The target is CutA, an archaeal divalent-cation tolerance protein. Its site spans helices, strands and loops, mixing glutamates with aromatic side chains.

Target: MKPLLIYITASTKQEAEQISEILIKKKLASCVNILPEIQSHYIWNGKLQKEKEVLMLVKTFDAKYKQVESTIKKIHSYETPCIVAIPIIKGNEAYLRWSKQCM

Starting nanobody: DVQLVESGGGLVQPGGSLRLSCAYSGSGSIVKRMDWYRQAPGKERELVAGIRRRMHSSADSTNYADSVKGRFTISRDSAKNTVYLQMNSLKPEDTAVYYCNAEVLINYEIYNYWGQGTQVTVSS

Predicted complex (target, then binder):
């Protein structure tokens, strides 16, 4: 199984915390880091938007990705949430072994 | 506990405009979407417009009943506690009680909450 870091944005810290809790409880992630304030810049309806959002970094494995995505889509406030996976190509072997055991 | 309060209804002439508001309150809840419905006398309650965030907290995704497209606009403020329905070019067939609905996540379960409704009457 390949380890993944899943990059997810959310609207509020409360939303990120609820998503994190269900992923951990369902054994779909070993750890979720929450960065409670990021600034997002993007164009929407022809206008530059600058807003505060929340970033989640989800530590998991490729075998869990589909379940992580489907779980998040069910409870996320966004219609089309940013859920993108980044492969972890190297890591501390003991840490990754612990991470796999959480699932 | 989640509460929804509609306001802004009233009597207006054909071709006129009204702006409905729906204020929600409820700590510990996450609103997934908010919708406006309406119910005319003797008819079933029908969806008028819905709003949810698309990819970002200010990037709203909206949907409308065919009968109101181009005339009604659903929006929400940046505080995320109030949803609006701007109703332009009103017609007699828009006469109904308008209801706000919120789909809310509480403790990993989804619930629907309804407001009390606000009357909109379009007549000369």

Numbering runs sequentially along each chain, and substitutions always belong to the binder. All structures and changes in binding are computed, not measured.

## Mutant 1

Problem: After S29H/K32E, is the nanobody predicted to bind more or less avidly?

Solution: Far less avidly, it seems, so the starting design stays. Binder Lys32 in CDR1 normally hydrogen-bonds to the backbone of target Lys74 and His76. Glutamate cannot donate such bonds, a plausible cause, but the mutant cannot be placed reliably and S29H may contribute.

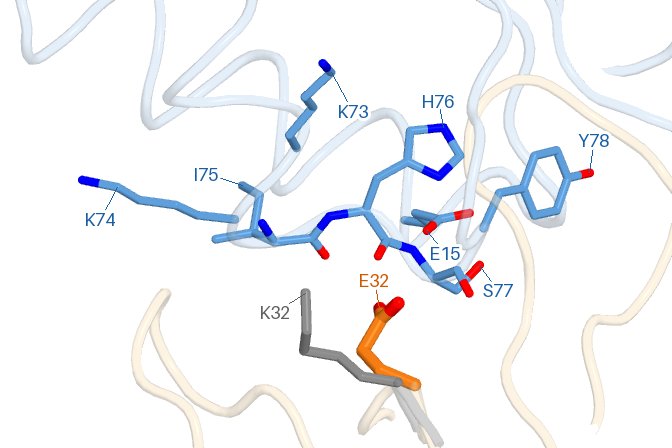
K32E laid onto the earlier pose near target Lys74 and His76, with the old side chain gray, the new orange and the target blue. Here and below, any dashes link polar atoms that lie close in one sampled model; the description keeps to bonds found in a majority of the models.

## Mutant 2

Problem: G28K/I30L/V31I/Y108F would impair recognition. True?

Solution: Not true; predicted recognition holds steady. Binder Phe108 in CDR3 loses tyrosine's hydrogen bond to target Glu21 but rests against Glu21 and Ile22. A new backbone bond from binder Lys28 to target Gln14 may compensate. Nothing is kept.

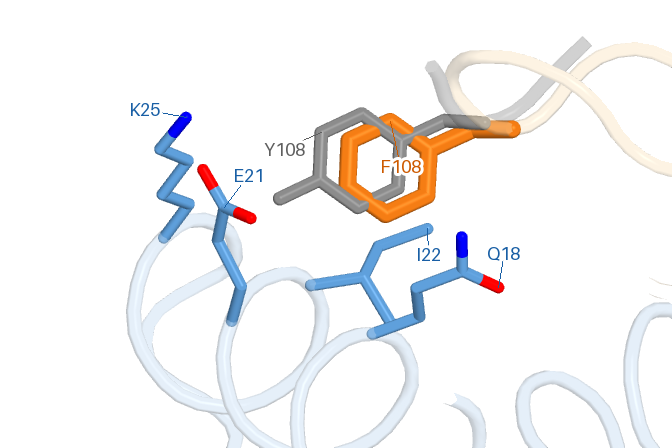
Y108F beside target Glu21 and Ile22.

## Mutant 3

Problem: Might Y108W be expected to bind more poorly?

Solution: No; binding should be similar. The larger ring trades the bond to target Glu21 for one to the Gln18 backbone and lies against Glu21, Ile22 and Lys25, apparently an even exchange. Tyrosine stays.

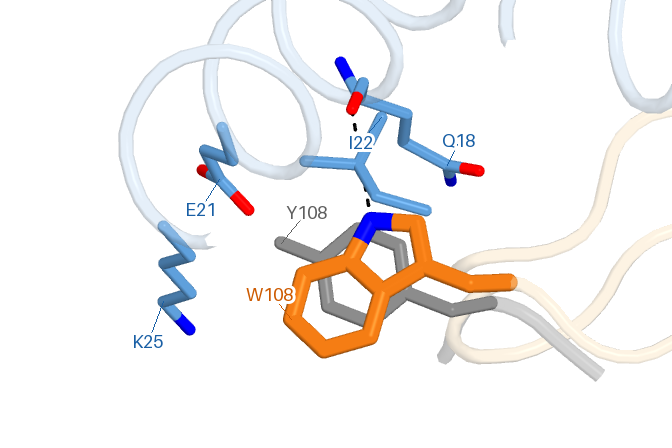
Y108W among target Gln18, Glu21, Ile22 and Lys25.

## Mutant 4

Problem: Up, down or flat: predicted binding after M55G/Y108K?

Solution: Sharply down, so both are dropped. Glycine removes the side chain touching target Thr80 and may loosen CDR2, while lysine removes the ring against target Ile22. Without a dependable modelled complex, the cause remains uncertain.

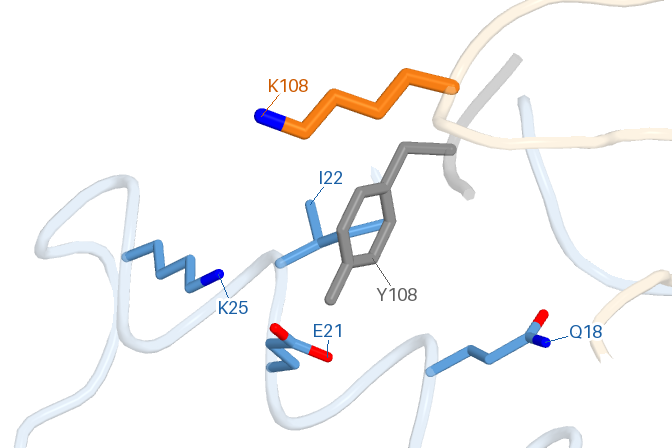
Y108K near target Glu21 and Ile22.

## Mutant 5

Problem: Does G28Y/S29N/R52L/R53S bind more or less avidly?

Solution: Apparently neither; predicted binding is unchanged. Binder Leu52 loses arginine's bond to the target Tyr78 backbone, but binder Arg54 gains a salt bridge to target Glu79. Binder Ser53 preserves the backbone pairing with Glu79, which needs no arginine. Nothing carries forward.

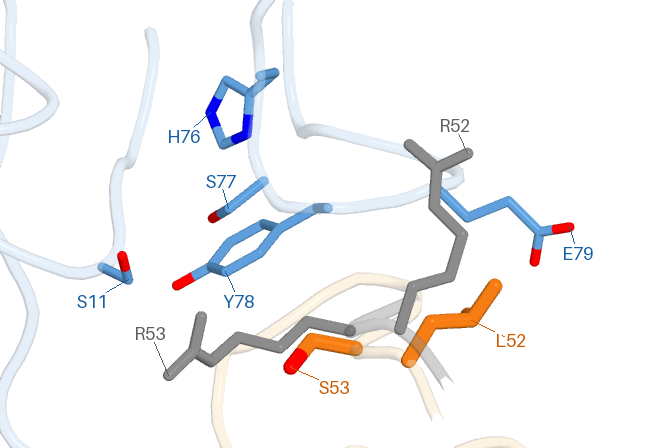
R52L/R53S beside target Tyr78 and Glu79.

## Mutant 6

Problem: N107S/I110V would impair recognition. True?

Solution: Not true; modelled recognition stays level, and neither is kept. Binder position 107 makes no lasting contact and 110 only grazes target Lys74, before and after, which probably explains the tolerance.

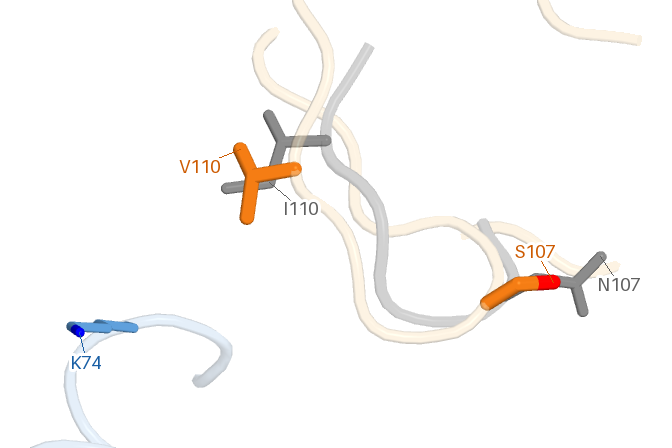
N107S/I110V with target Lys74.

## Mutant 7

Problem: Might R54L/S57Y be expected to bind more poorly?

Solution: No; it should bind better, and becomes the best design so far. In CDR2, Leu54 keeps its backbone bonds and contact with target Trp44, adding packing against Glu79. Binder Tyr57 gives up serine's side-chain bond to target Glu51 but lies against Glu51 and Glu53. Fuller surface coverage may outweigh charge attraction here, though neither substitution is tested alone.

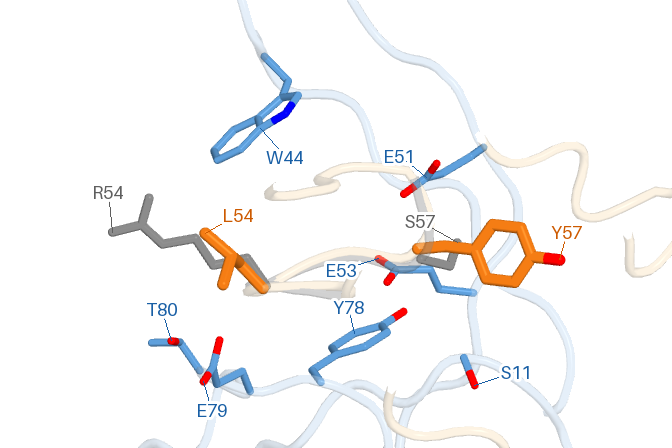
R54L/S57Y among target Trp44, Glu51, Glu53 and Glu79.

## Mutant 8

Problem: Up, down or flat: predicted binding after H56M?

Solution: Down, so binder His56 stays. Methionine still touches target Tyr42 but loses histidine's hydrogen bond to target Glu53, suggesting that this carboxylate needs a donor nearby.

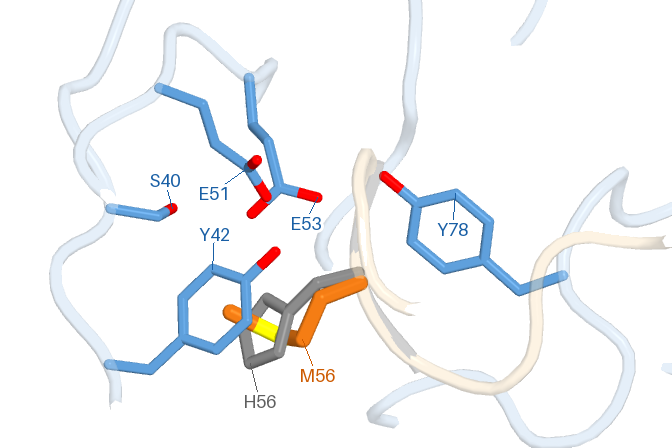
H56M beside target Tyr42 and Glu53.

## Mutant 9

Problem: After I30V, is modelled binding more or less avid?

Solution: More avid, it seems, and I30V joins the best design so far. The shorter side chain contacts target Gln14 and Glu15 instead of Glu15 and Gln18. Binder Arg52 trades a salt bridge to target Glu79 for bonds to the His76 and Ser77 backbone, so the smaller residue may let neighbouring loops settle.

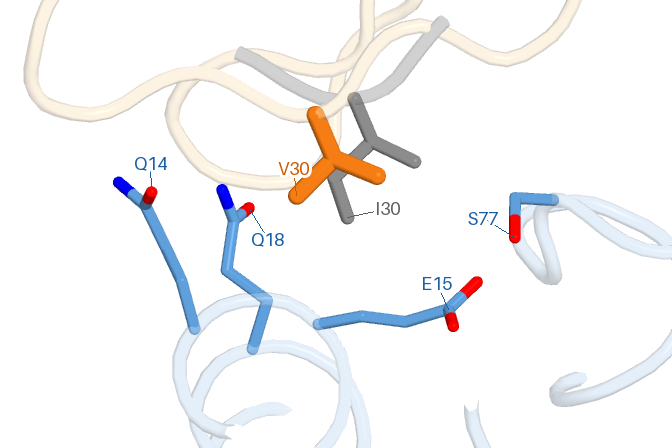
I30V near target Gln14, Glu15 and Gln18.

## Mutant 10

Problem: V31I would impair recognition. True?

Solution: Not true; computed recognition is steady, and valine stays. Either side chain merely brushes target Ser77, so the extra carbon probably has little to engage.

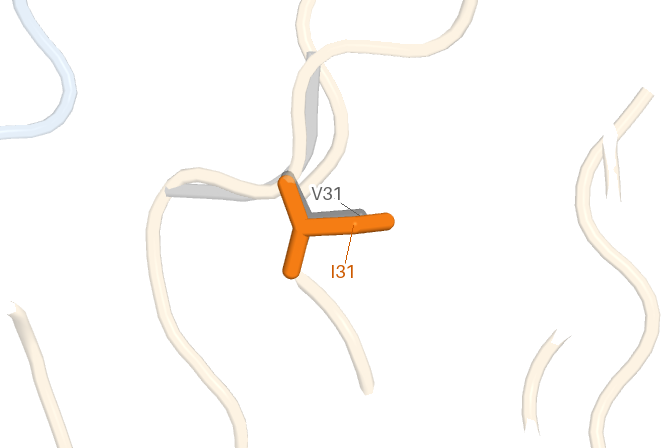
V31I, with no target residue close enough to draw.

## Mutant 11

Problem: Might V30A/R53L/S58T/Y108E bind more poorly?

Solution: Yes, far poorer binding is expected, and it is discarded. Binder Tyr108 had been bonding to target Glu21 and Lys25. Glutamate there might repel Glu21, and alanine might weaken packing on target Gln14 and Glu15, but no trustworthy pose emerges to check either idea.

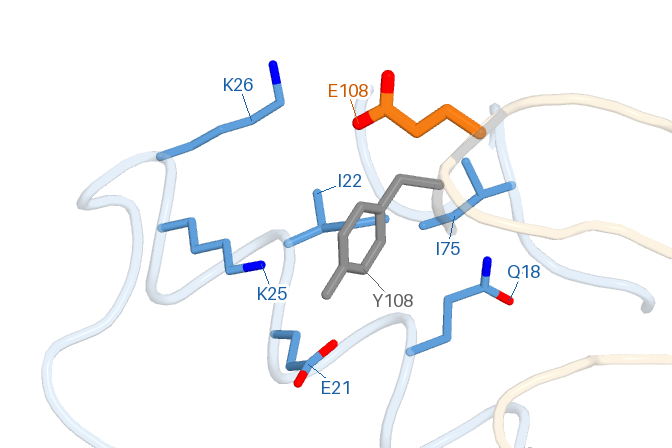
Y108E near target Glu21 and Lys25.

## Mutant 12

Problem: Up, down or flat: predicted binding after S27A/Y57R/S58T/Y108P?

Solution: Flat, and nothing is adopted. Binder Arg57 retains its backbone bonds to target Glu51, Glu53 and Tyr78, and binder Thr58 still bonds to Glu51. Proline forfeits nearly all of position 108's contacts, perhaps offset by new CDR1 backbone bonds to target Gln14 and Gln18.

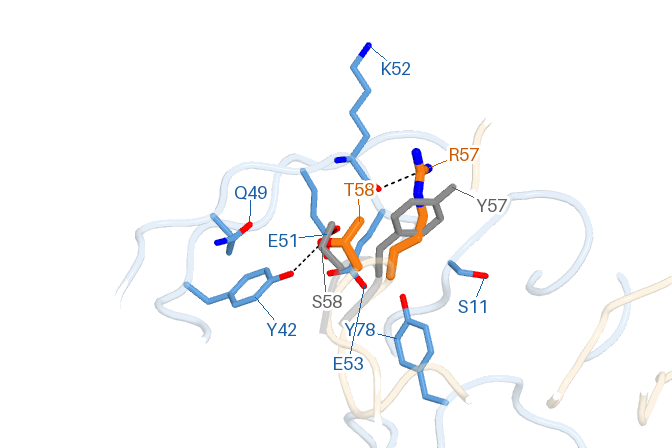
Y57R/S58T among target Tyr42, Glu51 and Glu53.

## Mutant 13

Problem: After V31T/L54I/Y57V/L105Q, is computed binding more or less avid?

Solution: Less avid, it seems, so all are dropped. Binder Val57 loses the backbone bond to target Glu53, while binder Ile54 keeps leucine's contacts and Gln105 bonds to target Gln18. Branched valine may strain CDR2, but contacts also shift elsewhere.

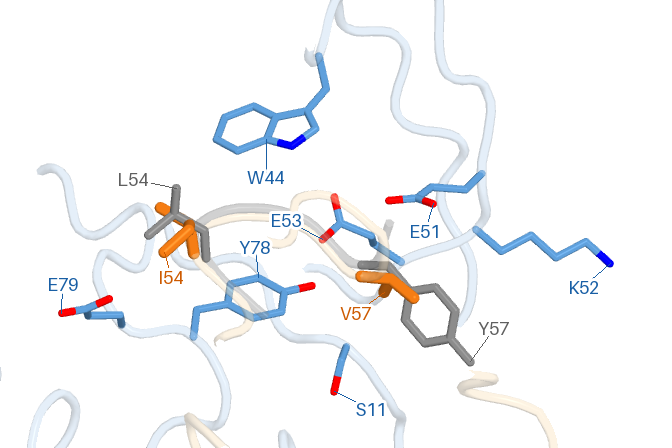
L54I/Y57V near target Trp44, Glu53 and Glu79.

## Mutant 14

Problem: K32R/L54I/M55G/I110V would impair recognition. True?

Solution: True, predicted recognition suffers, and the set is rejected. Binder Arg32 adds bonds to the target backbone, but Ile54 loses packing on target Glu79 and glycine removes methionine's contact with target Trp44. These CDR2 losses may outweigh the gain.

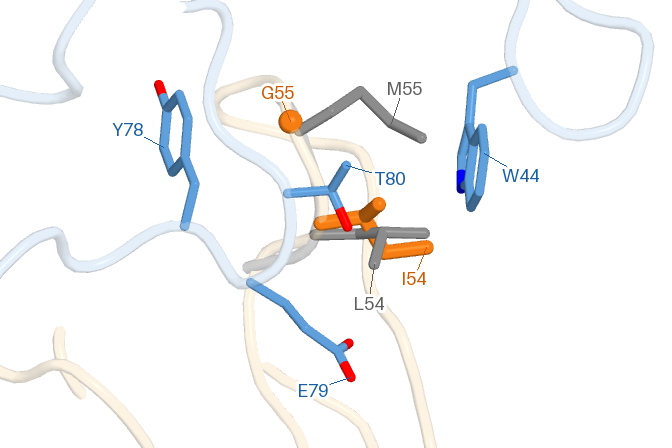
L54I/M55G beside target Trp44, Glu79 and Thr80.

## Mutant 15

Problem: Might V31I/I110V be expected to bind more poorly?

Solution: No; binding should be similar, and neither is kept. Binder Ile31 still skims target Ser77, while Val110 loses only a faint, apparently dispensable touch on target Lys74.

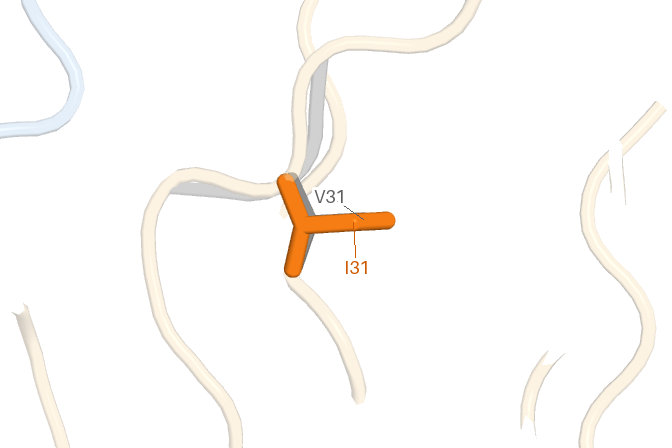
V31I, with no target residue within drawing range.

## Mutant 16

Problem: Up, down or flat: predicted binding after V31I/K32R/E103N/I110V?

Solution: Up, making this the best design so far. Where lysine bonded only to the target Lys74 backbone, binder Arg32 uses its extra donors to reach those of Ile75 and His76 too. Binder Val110 now meets target Ile75, while position 103 still makes no lasting contact. Since V31I/I110V alone is neutral, K32R or E103N probably matters, and the contacts point to arginine.

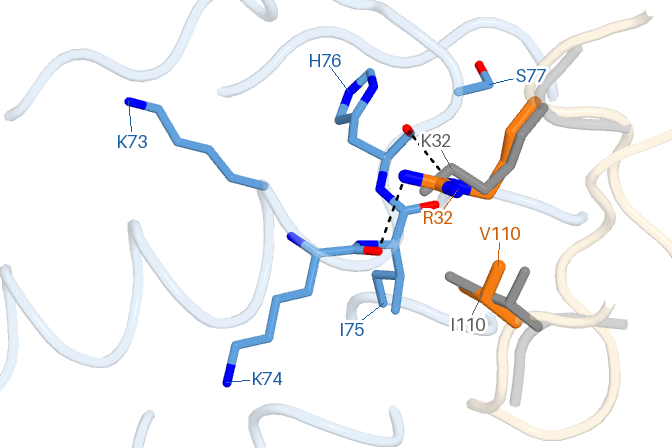
K32R/I110V beside target Lys74, Ile75 and His76.

## Mutant 17

Problem: After L54V/Y57F/A59T/I106P, is predicted binding more or less avid?

Solution: Far less avid, it seems, and nothing is kept. Binder Val54 loses packing on target Glu79, and Phe57 on target Glu51 and Glu53, although their backbone bonds persist. Binder Arg32 and Arg52 each lose a bond too. Leucine's reach and tyrosine's hydroxyl may matter, but threonine's bulk or proline's rigidity could contribute.

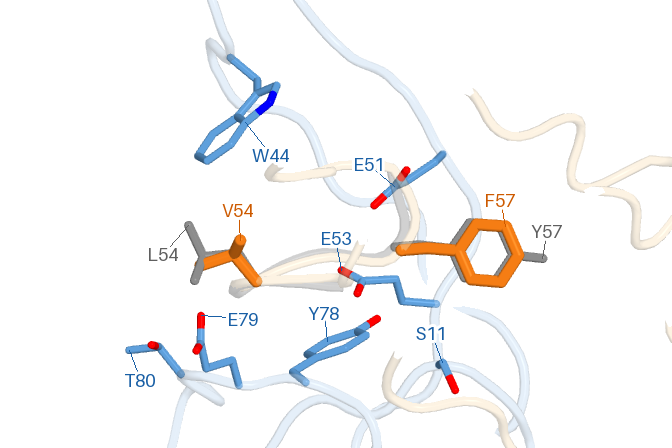
L54V/Y57F among target Trp44, Glu51, Glu53 and Glu79.

## Mutant 18

Problem: V30I/L54R/Y57S/V110I would impair recognition. True?

Solution: True, modelled recognition weakens, so these reversions are rejected. Binder position 54 loses packing on target Glu79, 57 on target Glu51 and Glu53, and 110 on target Ile75. This supports the inference that such packing helps.

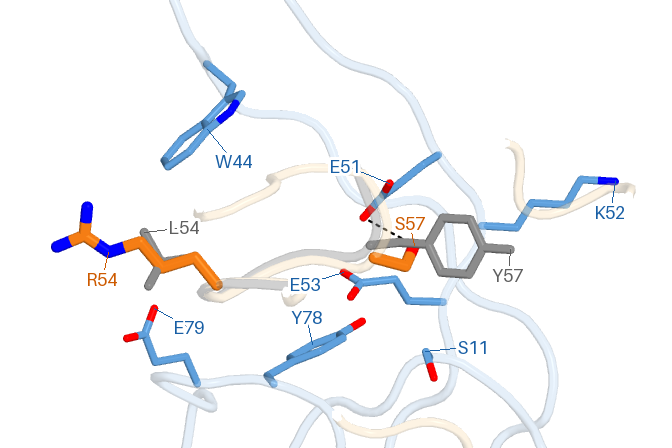
L54R/Y57S near target Glu51, Glu53 and Glu79.

## What the predictions favor

The best design overall is mutant 16, carrying I30V/V31I/K32R/R54L/S57Y/E103N/I110V. It is predicted to bind far better than the start, with moderate confidence in its interface.

Final sequence: DVQLVESGGGLVQPGGSLRLSCAYSGSGSVIRRMDWYRQAPGKERELVAGIRRLMHYSADSTNYADSVKGRFTISRDSAKNTVYLQMNSLKPEDTAVYYCNANVLINYEVYNYWGQGTQVTVSS

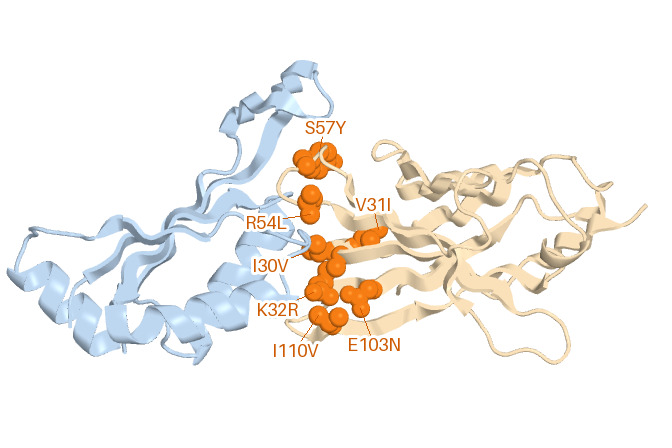
The final complex, with the target pale blue, the binder pale orange and changed side chains as orange spheres.

The predictions favor a CDR2 that pairs its backbone with target Glu79 and Thr80 and covers the surrounding surface. That means leucine at binder position 54 against target Trp44 and Glu79, a donor such as histidine at 56 for target Glu53, and a large side chain, such as tyrosine, at 57. In CDR1 they favor compact valine at 30 and a positive donor at 32, probably arginine, for the backbone of target Lys74 to His76.

Binder positions 31 and 110 tolerate conservative changes, and 108 accepts several ring-containing residues. Methionine at 56 is disfavored. On the weaker evidence of combined substitutions, so are glutamate at 32, valine at 54 or 57, phenylalanine at 57, glycine at 55 and either charge at 108.